# Reading a nanobody's interface with a DUF4333 domain

The target is a DUF4333 domain-containing protein from Actinomycetes.

Target sequence: MSADSLEDQLADALEKDVGQRPDKVECSGDLEGEVGAEQRCSLTAGPDELGVDVTVTEVDGTDVDFDYVVDQMP

The binder is a nanobody, numbered sequentially along the chain shown.

Starting binder sequence: EVQLVESGGGLVQAGGSLRLFCAASGFKARHLPMAWLRQAPGKRREWVALIYNDGSTEYADSVKDRFTISRDNAKNTVSLQMNSLKPEDTAIYFCARYWFTEIDLWGQGTQVTVSS

The two are predicted to dock like this:
């Protein structure tokens, strides 16, 4: 999964899961299509920025499912 | 729609216990920090307990060791176990959600009254 695709899918997942979309998502690189593959991304909302860790949880053909953990908010 | 609904409040004698529940709808509570706050009559709303998205917790000094915040991801609920209750714990208790550094969603509140 390309970094650009991951950024879009992570923003979509946040909007679906929490009802809010960050202003920007930036990922450090691509996400490999293997269970347990990890990627680091950042979220921006107004003046605030937080990191997020992404982990692949399932791969089913071309479908890659992932979970994410947003950094501790101050 | 995104919503928080508190329940479990009531009247209890000093030294007693109550468990409050906060049901989240329209979002998954595990992804964001969740908190309990309270407002006693004539006072400002004050922070009580916080559970972070990684599961770590913090408490106000006045409730530390007596209250426990927890989250049940399967039921999409946040709970506050309140033990050794005191009359000064009497307040409306609110569940809240953080988005980054700000609370962006509040519940309606549930009344807790502790009598001596």

Every structure and outcome here is a structure prediction model's opinion of the interface, not a laboratory measurement.

## CDR1 and CDR2: positions 31 and 52

Q: The first variant carries two mutations, histidine 31 to lysine in CDR1 and tyrosine 52 to asparagine in CDR2. The model finds no dependable placement for the starting binder, so the old contacts of His31 and Tyr52 can't be described. If we make both changes, do we lose predicted affinity?

A: No, we are predicted to gain it, and both mutations are carried forward. Lys31 now forms a salt bridge with the target's Asp67, hydrogen-bonds to the backbone of Tyr68 and rests against that residue's side chain. Asn52 hydrogen-bonds to Gln72 and packs against it. A positive charge meeting an acidic residue probably helps, though the two mutations are not separated.

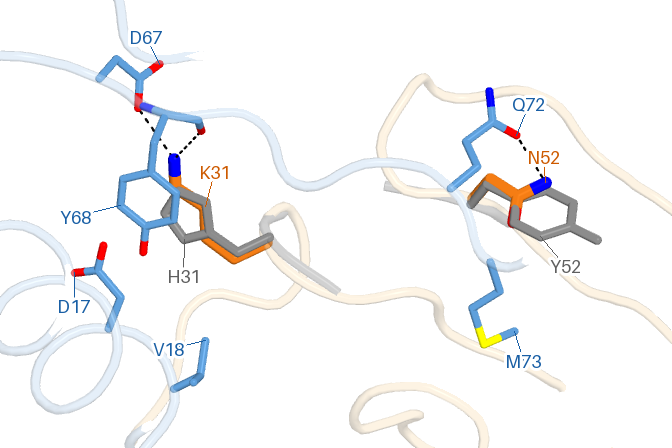
Histidine 31 to lysine and tyrosine 52 to asparagine, with old side chains in gray, new ones in orange and target residues, including Asp67, Tyr68 and Gln72, in blue. In every panel, a dashed line is a polar contact in that particular model; only those that persist from model to model count as bonds in the text.

## CDR3 position 99 and its surroundings

Q: Tryptophan 99 to histidine is the next mutation. Trp99, in CDR3, lies against the target's Gln20, Arg21 and Pro22. Is this variant predicted to outperform the best design so far?

A: No, it is predicted to underperform by a wide margin, so Trp99 stays for now. The model no longer places the binder with confidence, leaving no new contacts to read. A likely reason is that the smaller, more polar histidine gives up much of tryptophan's packing surface.

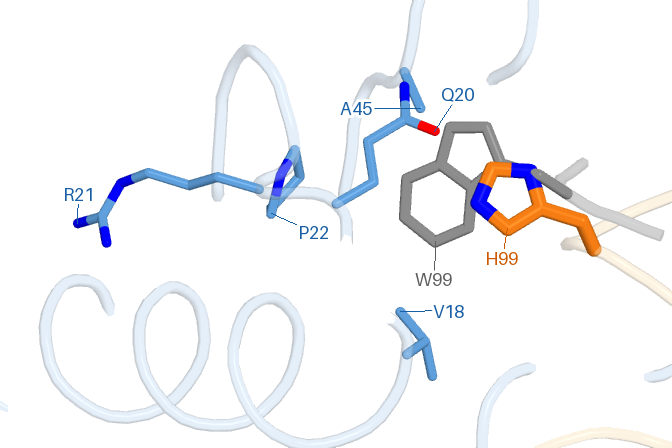
Tryptophan 99 to histidine, near the target's Gln20, Arg21 and Pro22.

Q: Three mutations now come together: proline 33 to asparagine in CDR1, aspartate 54 to arginine in CDR2 and tryptophan 99 to tyrosine in CDR3. Pro33 packs on the target's Met73, Asp54 hydrogen-bonds to and packs on Gln72, and Trp99 covers Gln20, Arg21 and Pro22. Is the trio a predicted upgrade?

A: Yes, an upgrade, and all three are carried forward. Asn33 now packs on Gln72. Arg54 forms salt bridges with the target's Asp53 and Asp71 and packs on Val69, despite sitting close to the binder's own Arg40. Tyr99 settles against Val18, Gln20 and Ala45. Arginine's charge plausibly suits the two aspartates better than another acid would, but the gain belongs to the group.

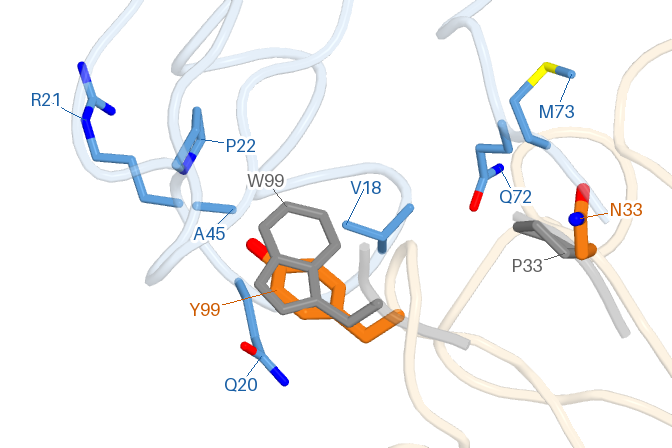
Proline 33 to asparagine and tryptophan 99 to tyrosine, with target residues including Val18, Gln20, Ala45 and Gln72.

Q: Asparagine 33 to leucine swaps a polar side chain for a greasy one of similar size. Asn33 packs on the target's Gln72. Do we lose predicted affinity?

A: No, it is expected to stay about the same, and the best design so far keeps Asn33. Leu33 holds on to Gln72 through a hydrogen bond from its own backbone. That bond doesn't depend on the side chain, which may be why the swap costs little.

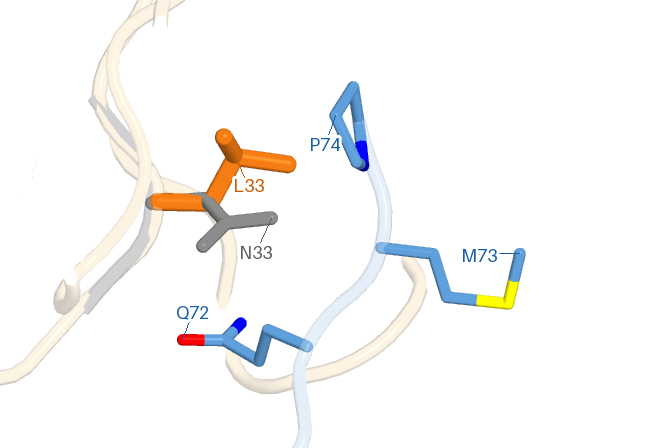
Asparagine 33 to leucine, beside the target's Gln72, Met73 and Pro74.

## CDR2 and CDR3: positions 50, 54 and 100

Q: This variant pairs leucine 50 to tyrosine in CDR2 with phenylalanine 100 to leucine in CDR3. Leu50 only grazes the target's Pro74. Phe100 packs on Leu43, Ala45, Leu50, Val70 and Gln72, while its backbone hydrogen-bonds to Gln72. Is the pair predicted to outperform the best design so far?

A: No, it is predicted to underperform, and neither mutation is kept. Tyr50 gains a hydrogen bond to the backbone of Met73 and packs on Met73 and Pro74. Leu100 keeps the backbone bond but no longer packs on Val70 or Gln72. The lost aromatic surface at 100 may outweigh the gains at 50, though the pair can't settle that.

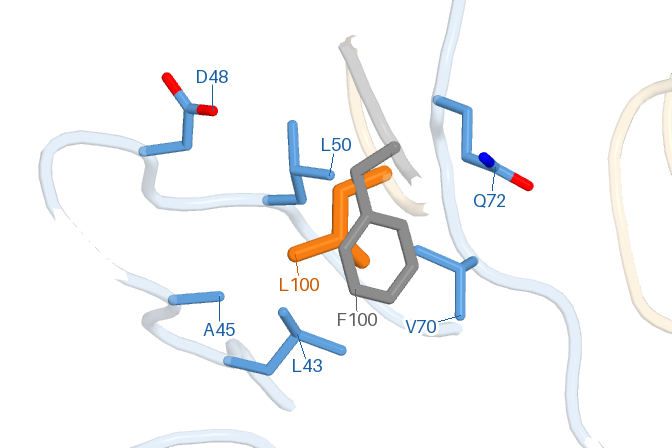
Phenylalanine 100 to leucine, among target residues including Leu43, Ala45, Val70 and Gln72.

Q: Arginine 54 to phenylalanine removes a charge from CDR2. Arg54 bridges the target's Asp53 and Asp71, packs on Val69 and sits near the binder's Arg40. Is this a predicted upgrade?

A: No, a downgrade, so Arg54 stays. Phe54 still packs on Val69, but both salt bridges are gone, as is a hydrogen bond between the binder's Asp104 and the target's Gln20. An uncharged ring probably can't replace arginine beside two acids.

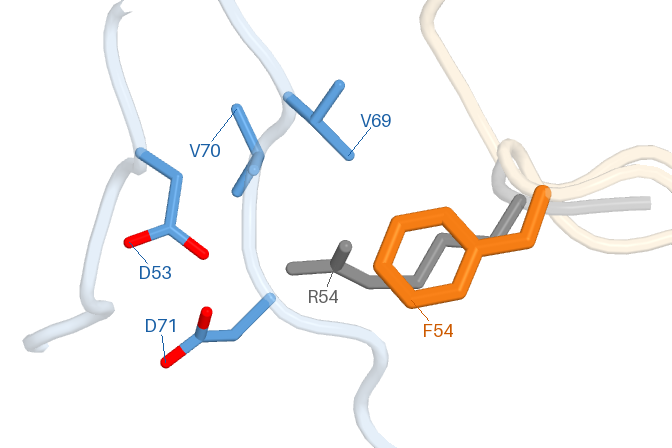
Arginine 54 to phenylalanine, near the target's Asp53, Val69 and Asp71.

Q: Phenylalanine 100 to tyrosine adds a single hydroxyl to a ring that packs on the target's Leu43, Ala45, Leu50, Val70 and Gln72. Do we lose predicted affinity?

A: No, we are predicted to gain it, and Tyr100 is carried forward. Its listed contacts match those of Phe100, including the backbone hydrogen bond to Gln72, and the bond from Asp104 to Gln20 even disappears. The contacts therefore don't explain the gain.

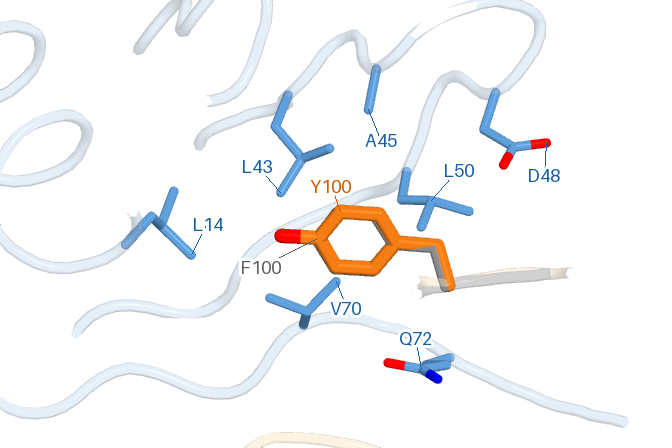
Phenylalanine 100 to tyrosine, among target residues including Leu43, Ala45, Leu50, Val70 and Gln72.

Q: Tyrosine 100 to leucine tests the same position alone. Tyr100 has the contacts just described. Does this variant outperform the best design so far in the model's view?

A: No, it is predicted to underperform, and Tyr100 stays. Leu100 still packs on the target's Leu43, Ala45 and Leu50 but loses Val70 and Gln72. New contacts elsewhere, such as Asn33 bonding to Gln72 and to the backbone of Pro74, don't make up for it. Leucine's smaller, non-aromatic side chain is the likely cause.

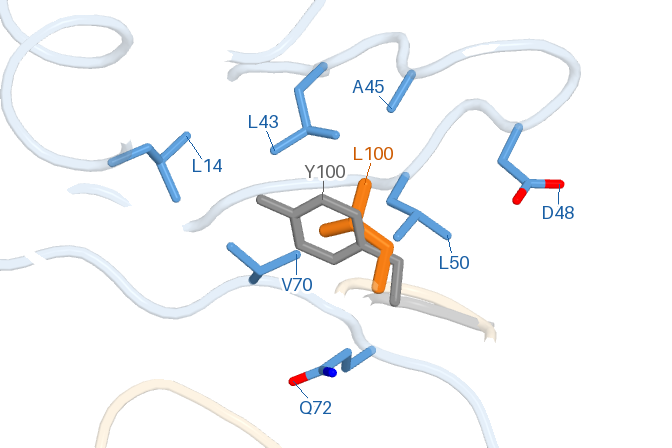
Tyrosine 100 to leucine, among target residues including Leu43, Ala45, Val70 and Gln72.

## CDR3 and CDR1: positions 99, 98, 33 and 30

Q: Tyrosine 99 to phenylalanine removes only a hydroxyl. Tyr99 packs on the target's Val18, Gln20 and Ala45. Is it a predicted upgrade?

A: No, a downgrade, and Tyr99 stays. Phe99 packs on the same three residues, so the listed contacts leave the drop unexplained. The loss of a polar group is the only chemical change.

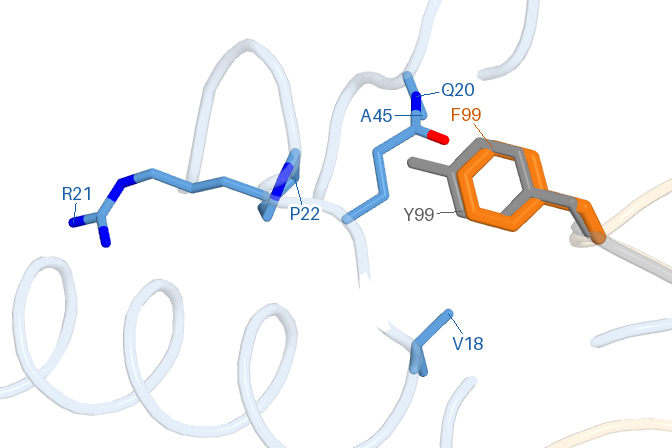
Tyrosine 99 to phenylalanine, with target residues including Val18, Gln20 and Ala45.

Q: Three mutations arrive together: arginine 30 to tyrosine and asparagine 33 to serine in CDR1, and tyrosine 98 to threonine in CDR3. Arg30 forms a salt bridge with the target's Asp67, Asn33 packs on Gln72, and Tyr98 has only a slight touch on Gln72. Do we lose predicted affinity?

A: Yes, it is expected to fall steeply, and none of the three is kept. Tyr30 and Thr98 find no steady contact, and Ser33 only brushes Met73 and Pro74. Elsewhere, Arg54 loses its bridge to Asp53 and Tyr100 its packing on Val70. Smaller side chains at 33 and 98 may weaken the fit, but the blame can't be divided.

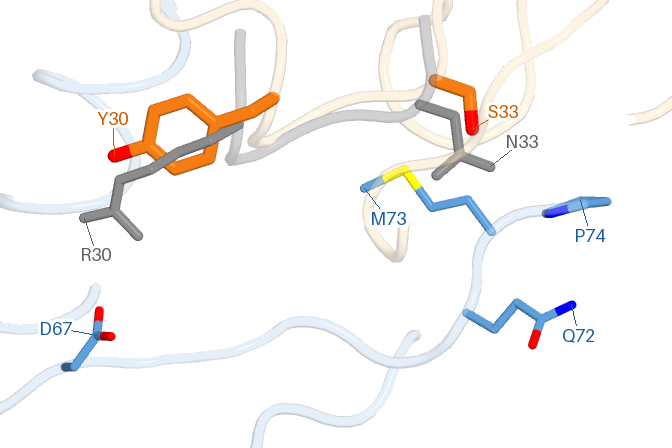
Arginine 30 to tyrosine and asparagine 33 to serine, near the target's Asp67, Gln72, Met73 and Pro74.

Q: Arginine 30 to phenylalanine is paired with asparagine 52 to aspartate. Arg30 bridges the target's Asp67, while Asn52 has no steady contact at this stage. Is the pair predicted to outperform the best design so far?

A: No, they are predicted to perform alike, and the best design so far is unchanged. Neither Phe30 nor Asp52 has a steady target contact. The Arg30 bridge may therefore add little, unless the change at 52 hides its loss.

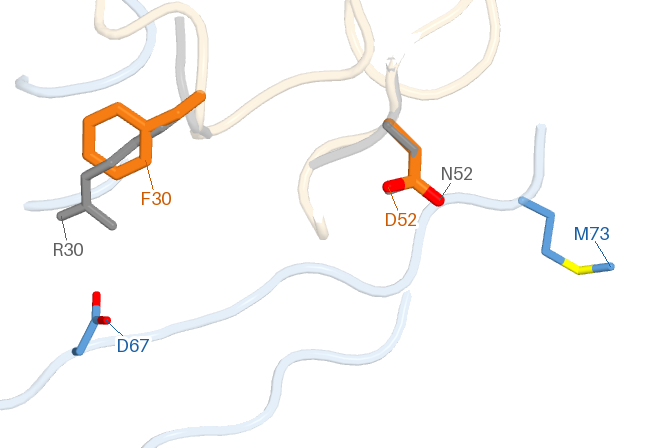
Arginine 30 to phenylalanine and asparagine 52 to aspartate, near the target's Asp67 and Met73.

Q: Asparagine 33 to proline joins tyrosine 99 to tryptophan. Asn33 packs on the target's Gln72, and Tyr99 on Val18, Gln20 and Ala45. Is this a predicted upgrade?

A: No, a severe downgrade, and both are dropped. The whole binding pose shifts. Pro33 scarcely meets Gln72, while Trp99 packs on Val18 and Gln20 and hydrogen-bonds to Gln20, but leaves Ala45. Tryptophan's extra bulk may force the shift, though proline could contribute.

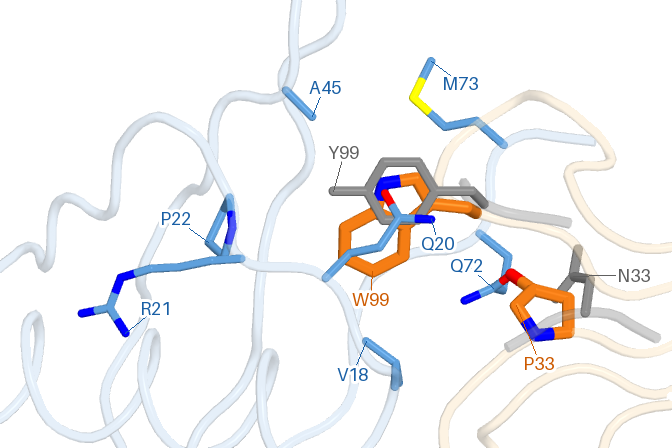
Asparagine 33 to proline and tyrosine 99 to tryptophan, with target residues including Val18, Gln20, Ala45 and Gln72.

Q: Another trio changes arginine 30 to glutamate, leucine 50 to phenylalanine and tyrosine 99 to lysine. Arg30 bridges the target's Asp67, Leu50 packs on Pro74, and Tyr99 packs on Val18, Gln20 and Ala45. Do we lose predicted affinity?

A: Yes, it is predicted to fall sharply, and nothing is carried forward. The model can't place this binder reliably, so there are no new contacts to read. Glutamate would put a negative charge where arginine met an acid, one plausible cause among three.

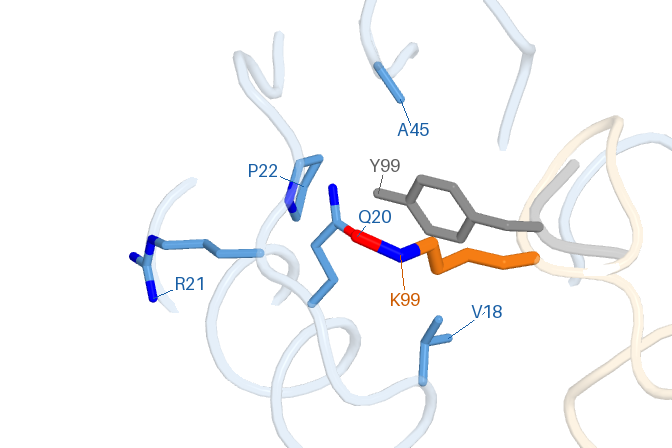
Tyrosine 99 to lysine, near target residues including Val18, Gln20 and Ala45.

## CDR3 and CDR1 around the target's Val18

Q: Arginine 97 to asparagine shortens a CDR3 side chain that hydrogen-bonds to the backbone of the target's Val18. Does the model expect it to outperform the best design so far?

A: No, it is predicted to underperform badly, and Arg97 stays. Asn97 has no steady contact with the target. Being shorter, it probably can't reach the backbone that arginine held.

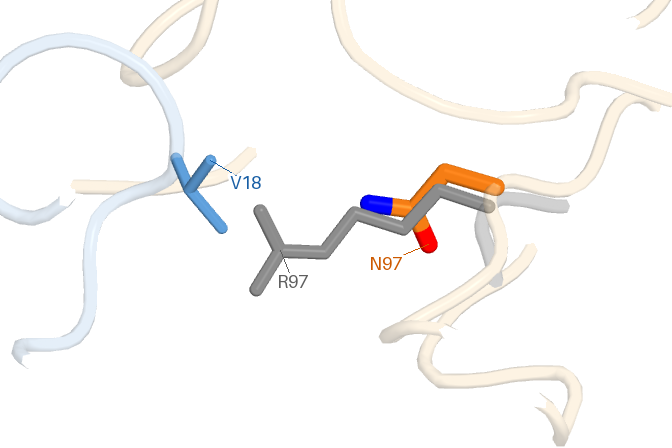
Arginine 97 to asparagine, beside the target's Val18.

Q: Tyrosine 99 to tryptophan now stands alone. Tyr99 packs on the target's Val18, Gln20 and Ala45. Is it a predicted upgrade?

A: No, a severe downgrade, so Tyr99 stays. Trp99 gains a hydrogen bond to Gln20 but loses Ala45. Nearby, Tyr100 leaves Val70, and Thr101 loses both its hydrogen bond to Asp48 and its packing there. The larger ring probably disturbs its neighbors, and here no second mutation shares the blame.

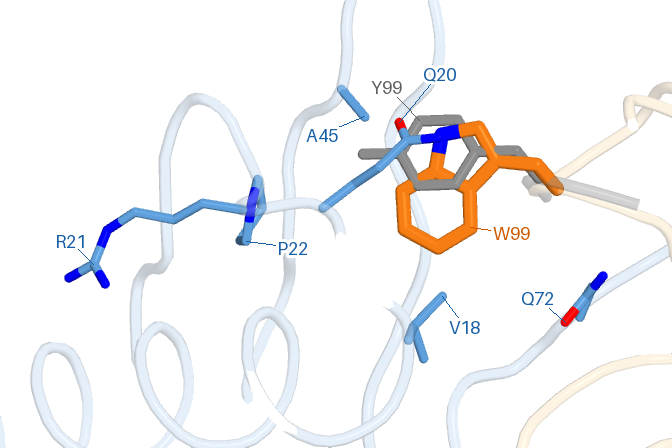
Tyrosine 99 to tryptophan, with target residues including Val18, Gln20, Ala45 and Gln72.

Q: Phenylalanine 27 to isoleucine, lysine 31 to asparagine and tyrosine 99 to histidine form the next variant. Phe27 packs on the target's Val18. Lys31 bridges Asp67, hydrogen-bonds to the backbone of Tyr68 and packs on Tyr68. Tyr99 packs on Val18, Gln20 and Ala45. Do we lose predicted affinity?

A: Yes, a large loss is predicted, and all three are dropped. No trustworthy placement remains. The group gives up two aromatic rings and a positive charge, any of which could matter.

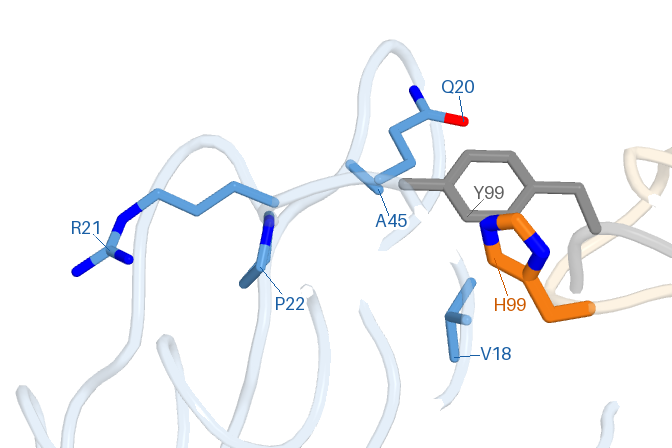
Tyrosine 99 to histidine, near target residues including Val18, Gln20 and Ala45.

## Elsewhere in CDR2 and CDR1

Q: Glutamate 58 to tyrosine alters a CDR2 residue with no steady target contact. Is this variant predicted to outperform the best design so far?

A: Yes, it is predicted to outperform, and Tyr58 is carried forward. The new side chain packs on the target's Pro74. An aromatic ring against proline is a favorable pairing, and likely the source of the gain.

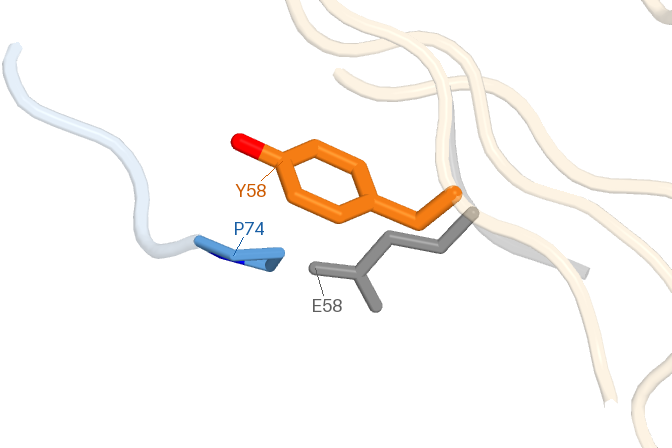
Glutamate 58 to tyrosine, beside the target's Pro74.

Q: Leucine 32 to tryptophan enlarges a CDR1 side chain that packs on the target's Val18. Is it a predicted upgrade?

A: No, a severe downgrade, and Leu32 stays. The model loses its confident placement. Tryptophan is probably too bulky for the space leucine fills.

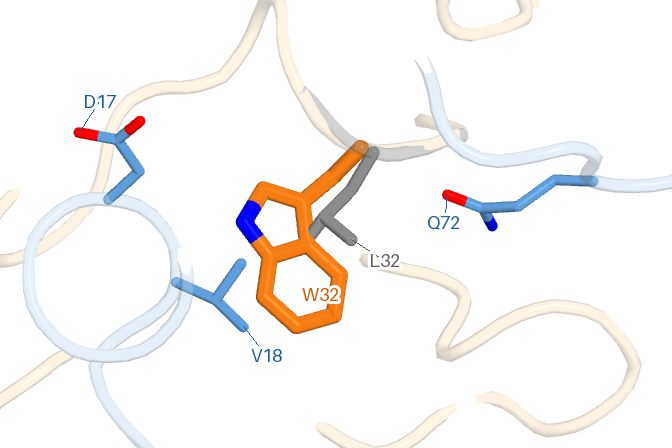
Leucine 32 to tryptophan, laid onto the earlier design's pose near the target's Asp17, Val18 and Gln72.

The best design overall is the glutamate 58 to tyrosine variant, predicted to be far better than the starting binder, with a confident modelled interface.

Final binder sequence: EVQLVESGGGLVQAGGSLRLFCAASGFKARKLNMAWLRQAPGKRREWVALINNRGSTYYADSVKDRFTISRDNAKNTVSLQMNSLKPEDTAIYFCARYYYTEIDLWGQGTQVTVSS

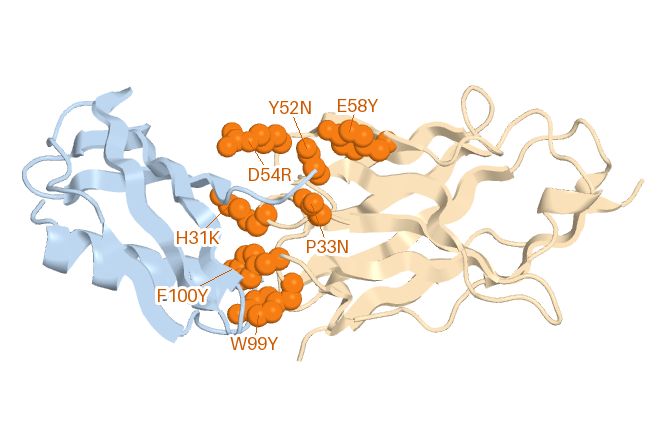
The whole final complex, with the target in pale blue, the binder in pale orange and the side chains that differ from the start as orange spheres.

## What this target wants from a binder

The predictions favor a CDR3 anchored by three residues. Position 99 wants tyrosine: phenylalanine is worse and tryptophan far worse when tested alone, while lysine and histidine appear only in failing groups once tyrosine is in place. Position 100 also wants tyrosine, with phenylalanine behind it and leucine worse. Position 97 wants arginine, which holds the backbone of the target's Val18.

The target's acidic residues favor positive charge. Arg54 meets Asp53 and Asp71, and replacing it with phenylalanine is costly. Lys31 meets Asp67, but it is only ever tested alongside other mutations. Arg30 reaches Asp67 too, yet may be dispensable.

Around Val18, Leu32 should stay compact, and Phe27 supplies further packing, though its own worth is never isolated. Near the target's end, Tyr58 packs well on Pro74. Position 33 looks tolerant, since asparagine and leucine perform alike, while serine and proline appear only in failing groups.

What the predictions warn against is extra bulk at 32 or 99, a short side chain at 97, and the loss of aromatic surface at 100. A new contact is no guarantee either: Trp99 gains a hydrogen bond and still falls far behind.